Student: What is the starting design, and how does it sit on its target?
The target, a DUF4019 domain-containing protein from Shewanella, has this sequence: MTKNLIAALLVLLSPFAWSQQSTGSEPAKQWLTIIDTGAYAESWQKAGSLFKTQLSQQRWVETLQGIRAPLGEVISRSEFSAGNFSSLPGAPDGEYVVLQYQTRFQNKAASTEILTLSKKSGQWLTVGYFIK
The starting design, a 72-residue minibinder, has this one: EEYKFFKFLKKNPKFSFLYFLFYQYLMANKGLSEEEQEKELEEFEEDFEKYAEENGESPEDAFVFFLRYMAQ

Predicted starting complex, target first:
Amino acid sequence: MTKNLIAALLVLLSPFAWSQQSTGSEPAKQWLTIIDTGAYAESWQKAGSLFKTQLSQQRWVETLQGIRAPLGEVISRSEFSAGNFSSLPGAPDGEYVVLQYQTRFQNKAASTEILTLSKKSGQWLTVGYFIK
Amino acid sequence: EEYKFFKFLKKNPKFSFLYFLFYQYLMANKGLSEEEQEKELEEFEEDFEKYAEENGESPEDAFVFFLRYMAQ
Repeated sequence: MTKNLIAALLVLLSPFAWSQQSTGSEPAKQWLTIIDTGAYAESWQKAGSLFKTQLSQQRWVETLQGIRAPLGEVISRSEFSAGNFSSLPGAPDGEYVVLQYQTRFQNKAASTEILTLSKKSGQWLTVGYFIK
Repeated sequence: EEYKFFKFLKKNPKFSFLYFLFYQYLMANKGLSEEEQEKELEEFEEDFEKYAEENGESPEDAFVFFLRYMAQ
């Protein structure tokens, strides 16, 4: 029996394919696309309730127009960190993922985007986003 | 002595989303030296005081401050 067949079978049965879909990376990419197109009102509407109760849509749109829109188009974006948590300071207990991206914008060569999602009702929804 | 931003977080609801965002900021800075982390916090605190004096200290105001400060 070849070791390659066992390894291939383990990969096929691996939760990797399933857990990658449930780690938040795909919902995160979808939400960031909304941001990248400048649809800030939509990004708020599609965010999780934890985010919505802390910041009004109007203040969110106004803020992103000031901090995100001037950066221009995304030249490159690479996820370099993904951390799962069941508890975060100042937040209710739950399922969280914190994603970090190294991002180059047209008008800012080096930035980090930090995106947090919470899984509630079976969905990963954005509950935090900021740019450094 | 406690920073005013920490005092603000303590006076708001225990599970304030802003406390969560500030925690993410601290974690992102863990690669810096202790001196650099302290300097970053002092600058953050000074700017928060100026912003709050001009704009207010509601949880929403502090949230907007955080987003603007991080992006500069």

Tutor: The structures and binding changes here are all computed, not observed. The binder's second helix lays F17, F20 and Q24 across target F51, L88 and V98, respectively. On its fourth helix, E60 and D61 form salt bridges with target R59, F63 rests on target F51, Q54 and L55, and F66, L67 and M70 gather around target F130. Binder A71 makes a backbone hydrogen bond with target I131.

Student: What is the expected affinity change for the F20→Y/A28→E candidate?

Tutor: None to speak of. On the second helix, Y20 keeps target L88 and touches P89, but gives up A91 and T116. Binder A28 only grazes target K132, whereas E28 hydrogen-bonds to target Q100. Gains and losses may cancel, and the starting design stays.

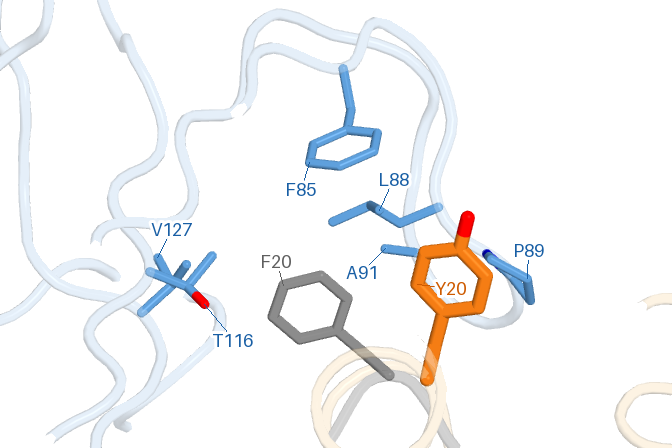
F20→Y near target L88, P89, A91 and T116, with the old side chain gray, the new one orange and target residues blue. Only one of the repeated predictions is pictured each time, with dashes for its possible hydrogen bonds; some don't hold up in repeat predictions, and the text doesn't count them.

Student: Tell me what F66→K does to predicted affinity.

Tutor: Lowers it sharply. Binder F66 lies against target F130, and with lysine the model cannot place the binder reliably. A flexible, charged side chain is presumably a poor substitute in that aromatic contact.

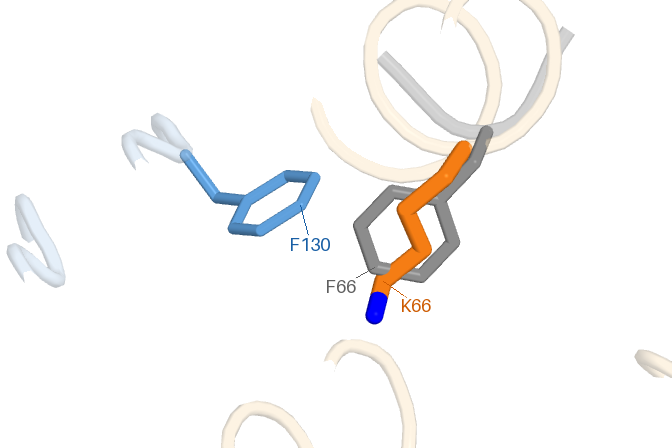
F66→K beside target F130.

Student: If E60→I went into the binder, would the modelled complex be more or less stable?

Tutor: Much less stable. Besides its salt bridge with target R59, E60 packs against target L55 and hydrogen-bonds to both the side chain and backbone of target S56. Isoleucine can make none of those polar bonds, which probably explains why no dependable binding arrangement emerges.

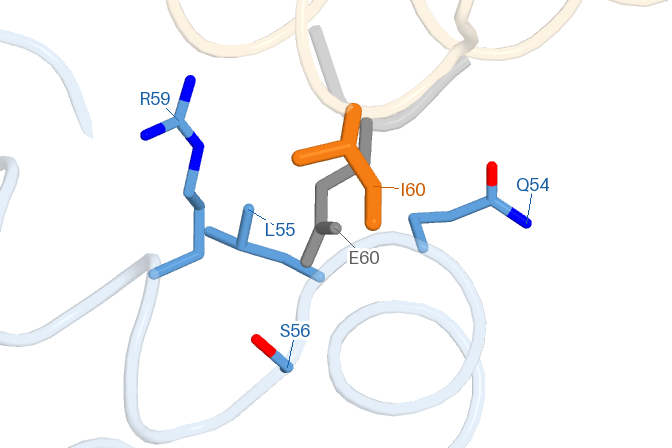
E60→I with target L55, S56 and R59.

Student: What affinity change is predicted for A71→Q?

Tutor: A large decrease. Near the end of the fourth helix, Q71 keeps alanine's contacts with target I67 and I131 and adds a hydrogen bond to that I67's backbone. Elsewhere, binder F20 loses target A91 and binder Y23 loses target P89, but other contacts form, so the contacts don't readily explain so large a drop.

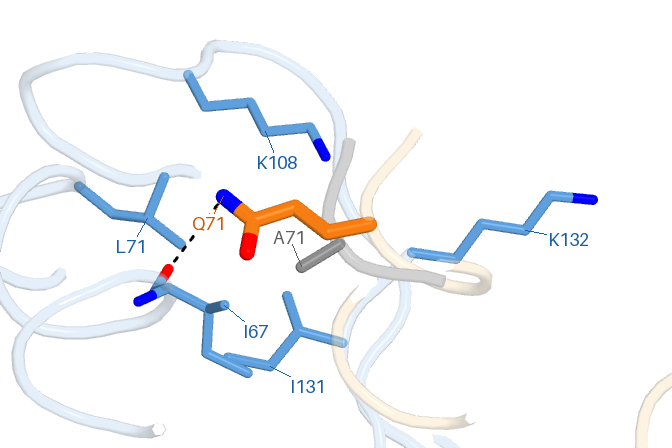
A71→Q with target I67, K108 and I131.

Student: What does F20→A/F63→Y do to computed affinity?

Tutor: Lowers it. A20 makes a backbone hydrogen bond with target P89 but loses the ring's packing against target L88, A91 and T116. Y63 touches the same target residues as F63. The missing ring is a plausible cause, though the two mutations can't be separated here.

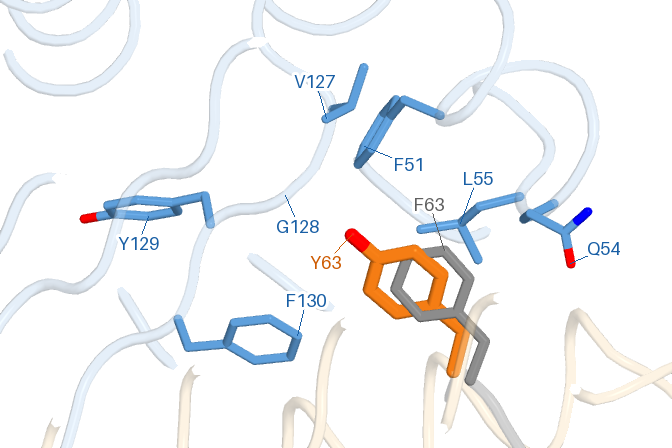
F63→Y near target F51, Q54 and L55, with the old binder laid onto the new pose.

Student: With F17→Y, is the complex predicted to be more or less stable?

Tutor: More stable. Y17 keeps target Q54, trades target F51 for L50, and hydrogen-bonds to the backbone of target V127. Binder F20 also gains target L50, and binder Q24 gains target I114. The added hydroxyl probably anchors the ring by satisfying an available backbone group. This becomes the best design so far, and the next candidates build on it.

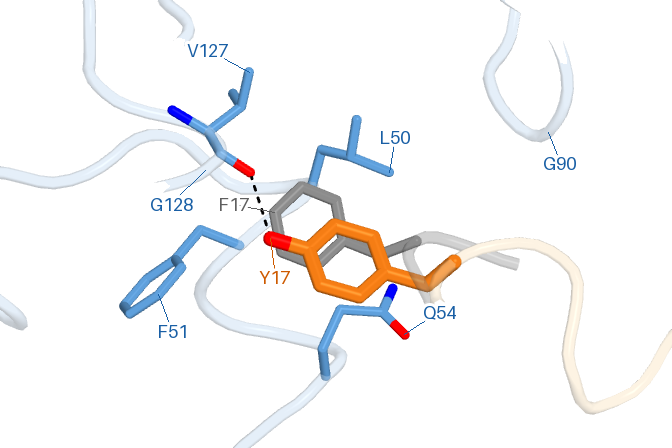
F17→Y among target L50, F51, Q54 and V127.

Student: What is the expected affinity change for F63→W?

Tutor: A decrease. Tryptophan touches target F51, Q54 and L55 just as phenylalanine does, while binder F20 loses target L50. The larger ring finds no new partner and may nudge the neighboring helix out of place.

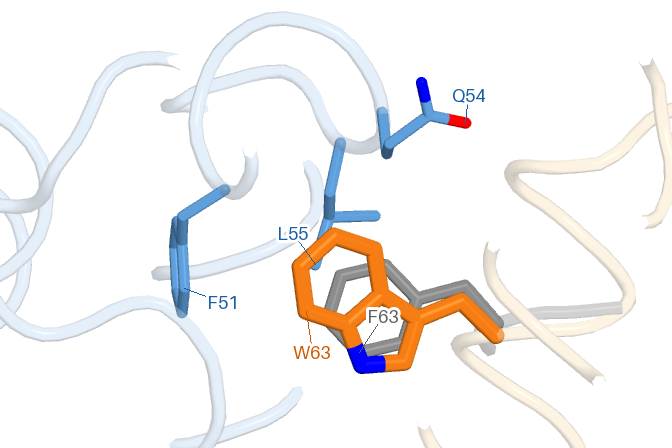
F63→W near target F51, Q54 and L55, with the old binder overlaid on the new pose.

Student: Tell me what F20→L does to affinity in the model.

Tutor: Lowers it. In the best design so far, F20 spans target L50, L88, G90, A91, T116 and V127. Leucine keeps only L88, G90 and A91, and binder Q24 and M27 lose contacts too. It is hydrophobic but apparently too small to bridge the loop and the strands.

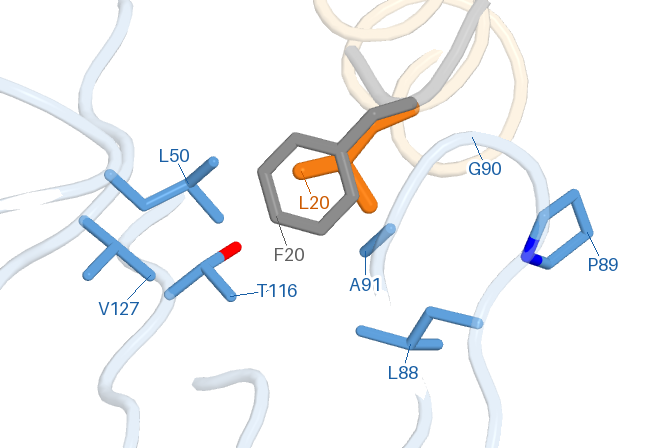
F20→L amid target L50, L88, A91, T116 and V127.

Student: Would Y23→L/E60→D make the modelled complex more or less stable?

Tutor: Much less stable. On the second helix, L23 keeps target P89 but loses L88. D60 still touches target R59, but without the salt bridge or the hydrogen bonds to target S56, and the binder shifts. Aspartate has the same charge as glutamate but seems to lack the reach, although Y23→L may share the blame.

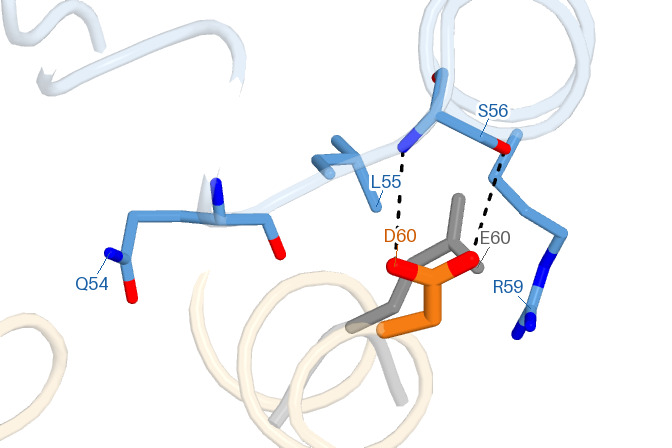
E60→D near target L55, S56 and R59, with the old binder laid onto the new pose.

Student: What affinity change is predicted for Y17→D/F63→A?

Tutor: A large decrease. D17 has no lasting contact with the target, so tyrosine's packing and its hydrogen bond to target V127 both go. A63 keeps only target L55, and the binder shifts. Removing both rings probably leaves the patch around target F51 poorly covered, but their separate costs are unknown.

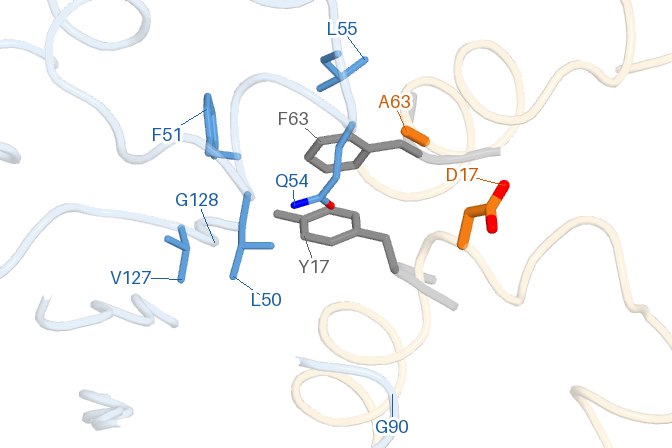
Y17→D/F63→A with target L50, F51, Q54, L55 and V127.

Student: What does L67→W/A71→K do to predicted affinity?

Tutor: Lowers it greatly. W67 keeps leucine's contacts with target W60, T63 and F130 and adds target L64, I67 and Y129. K71 still touches target I67 but loses the hydrogen bonds from its backbone to target K108 and I131. Those losses or crowding by tryptophan could be responsible. Touching more of the target need not mean fitting it better.

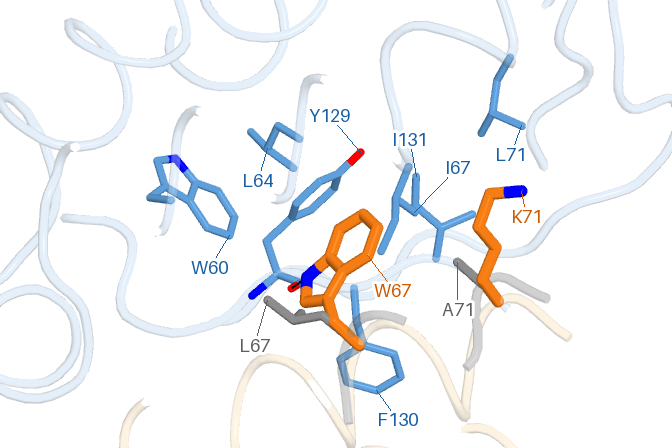
L67→W/A71→K among target W60, I67, Y129, F130 and I131.

Student: If F20→H went in, would the computed complex be more or less stable?

Tutor: Less stable. Of phenylalanine's partners, histidine keeps only target L88, and binder Q24, Y25 and M27 also lose contacts. A smaller, more polar ring seems unable to fill this largely hydrophobic site.

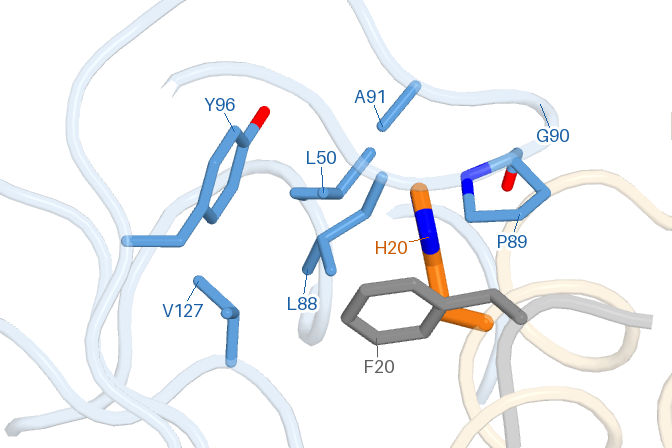
F20→H near target L50, L88, A91 and V127.

Student: What is the expected affinity change for A28→V/F66→Y?

Tutor: A decrease. V28 keeps alanine's contact with target I114 and adds Q100, while binder Q24 loses that I114. Y66 still rests on target F130. Valine is less comfortable in a helix than alanine, and the new hydroxyl may be poorly accommodated, but the contacts single out neither mutation.

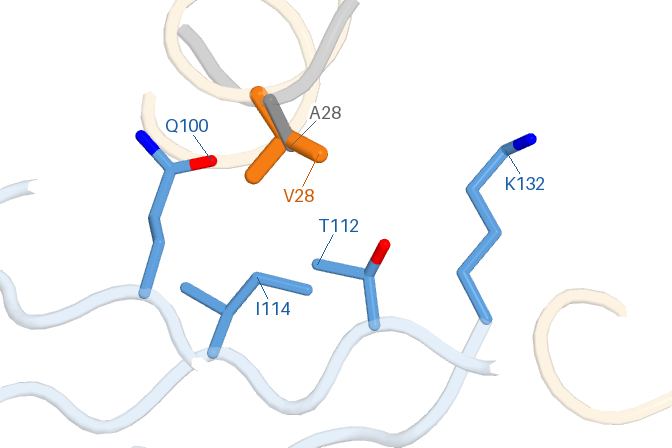
A28→V with target Q100 and I114.

Student: Tell me what L9→I/M27→I does to predicted affinity.

Tutor: Leaves it about unchanged. Position 9, on the binder's first helix, makes no steady contact with the target either way. On the second helix, I27 keeps methionine's contact with target F85 but loses V98. Binder F20 gains target Y96 while binder Q24 loses target I114, so the changes may balance. Neither mutation is kept.

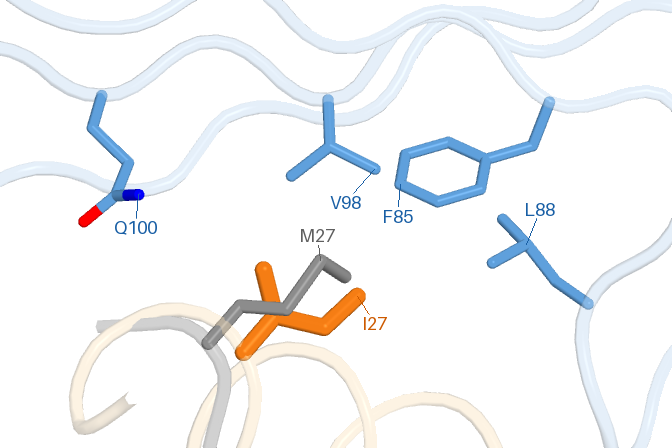
M27→I near target F85 and V98.

Student: With Q24→L, would the modelled complex be more or less stable?

Tutor: About equally stable. Glutamine packs against target V98, I114 and F130 and hydrogen-bonds to target T116. Leucine keeps only V98 and F130, and binder F20 loses target L50. Greater hydrophobicity may offset those losses here, but the mutation isn't carried forward.

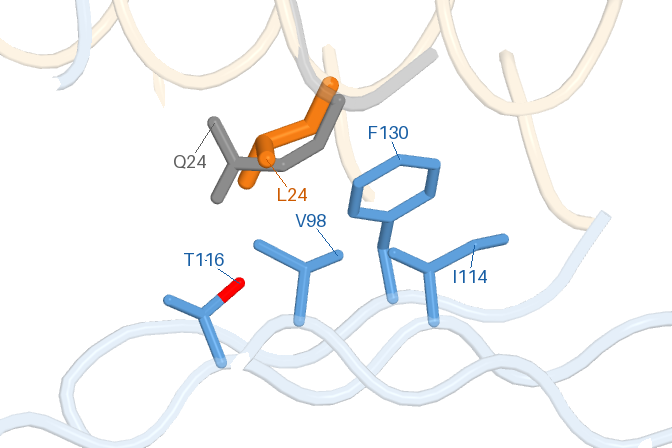
Q24→L with target V98, I114, T116 and F130.

Student: What affinity change is predicted for F66→H?

Tutor: A large decrease. Histidine hardly reaches target F130, and binder Q24, M27 and A71 each lose a contact. Together with the lysine result, this suggests that position 66 needs a substantial nonpolar surface against that ring.

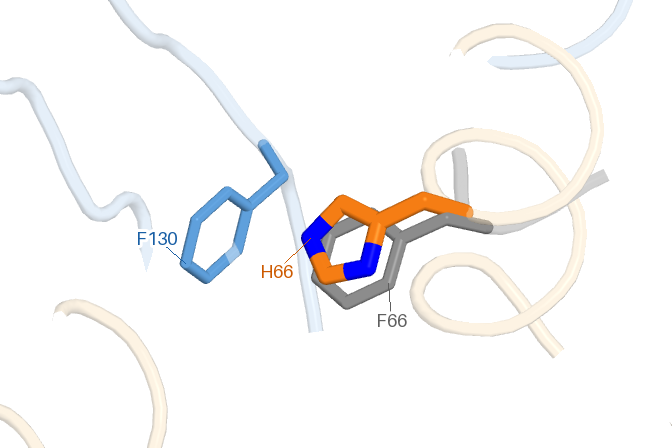
F66→H beside target F130.

Student: What does D47→K/F63→I do to computed affinity?

Tutor: Raises it. Position 47, on the binder's third helix, has no steady target contact before or after. I63 keeps target Q54 and L55 and gives up F51, which binder Y17 now touches. A more compact side chain may let Y17 settle in, but the charge reversal at 47 could also contribute. Both mutations join F17→Y in the best design so far.

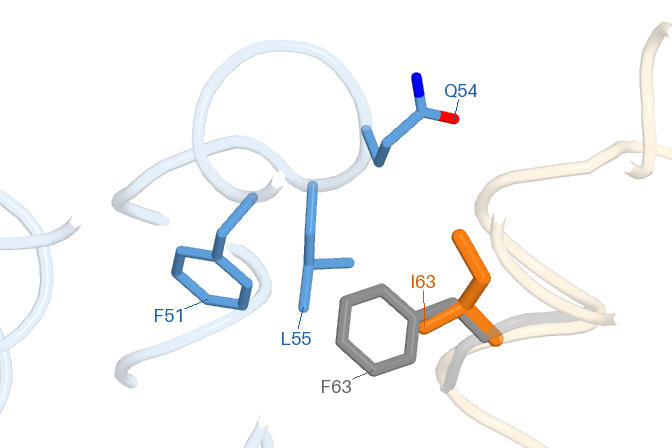
F63→I with target F51, Q54 and L55.

Student: If Q24→L went into this updated binder, would the predicted complex be more or less stable?

Tutor: Less stable. Leucine again keeps target V98 and F130 and loses I114. This time binder Y17 also loses target F51, and binder F20 loses both L50 and V127 of the target. Glutamine shows no hydrogen bond to target T116 in this design, so its value may lie in keeping the helix seated. A mutation that looks neutral in one design can be costly in a close relative.

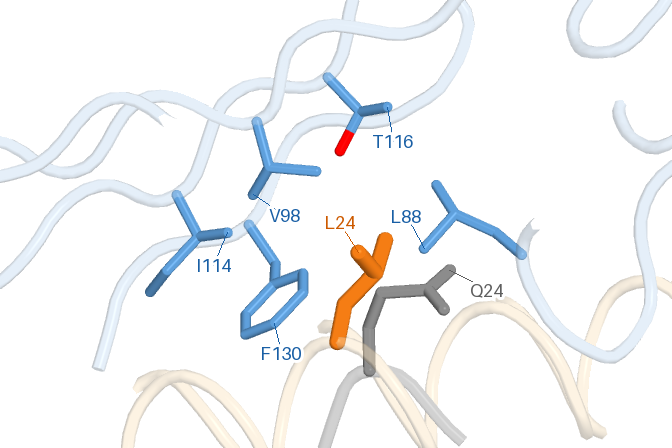
Q24→L near target V98, I114 and F130.

Student: What is the expected affinity change for Q24→L/F48→L?

Tutor: A decrease. Position 48, on the third helix, stays clear of the target with either side chain. L24 once more loses target I114, and binder F20 loses target L50 and V127. That resembles Q24→L alone, so there is no sign that F48→L compensates.

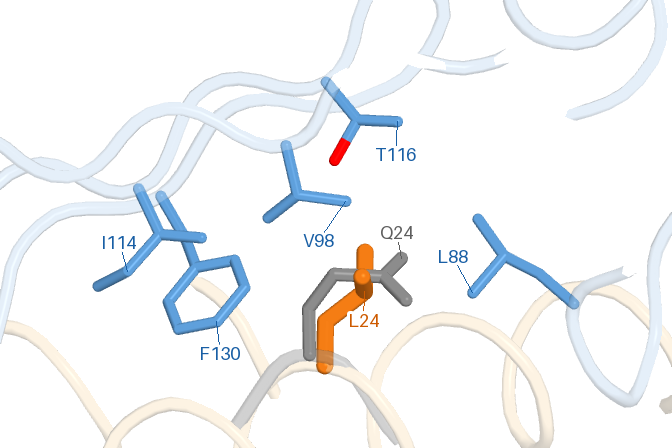
Q24→L with target L88, V98, I114, T116 and F130.

Student: Which design comes out best overall?

Tutor: The one carrying F17→Y/D47→K/F63→I. It is predicted to bind far better than the starting design, and the model is confident of its interface.
Its sequence is: EEYKFFKFLKKNPKFSYLYFLFYQYLMANKGLSEEEQEKELEEFEEKFEKYAEENGESPEDAIVFFLRYMAQ

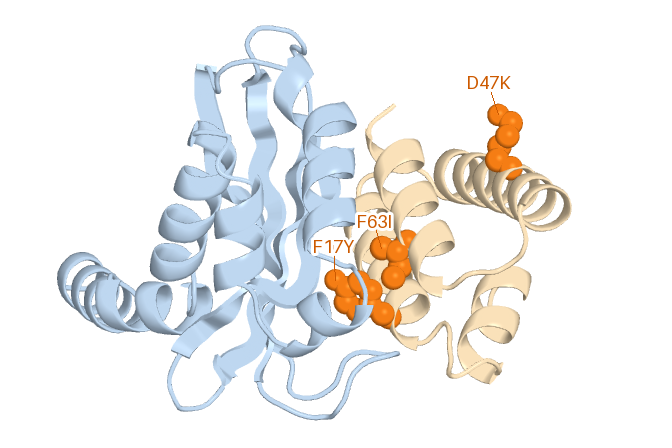
The final complex, with the target pale blue, the binder pale orange and the side chains that differ from the start as orange spheres.

Student: So what does this target want from a binder?

Tutor: The predictions favor two helices covering its hydrophobic surface, held by well-placed polar bonds. On the second helix, they favor tyrosine at 17, reaching the backbone of target V127, and a large aromatic at 20, between the target's L88 loop and its strands. Phenylalanine suits that site, and tyrosine is tolerated alongside A28→E, while leucine and histidine fall short. Glutamine is a safer choice than leucine at 24.

On the fourth helix, they favor glutamate at 60 for target S56 and R59, and phenylalanine at 66 against target F130. Position 63 seems to suit a moderately sized hydrophobic side chain, though isoleucine appears only together with K47. Leucine at 67 and alanine at 71 are best kept, since the candidates that enlarge them fare much worse. The predictions argue against shortening or removing the acidic side chain at 60, putting lysine or histidine at 66, and adding bulk at 63 or 71.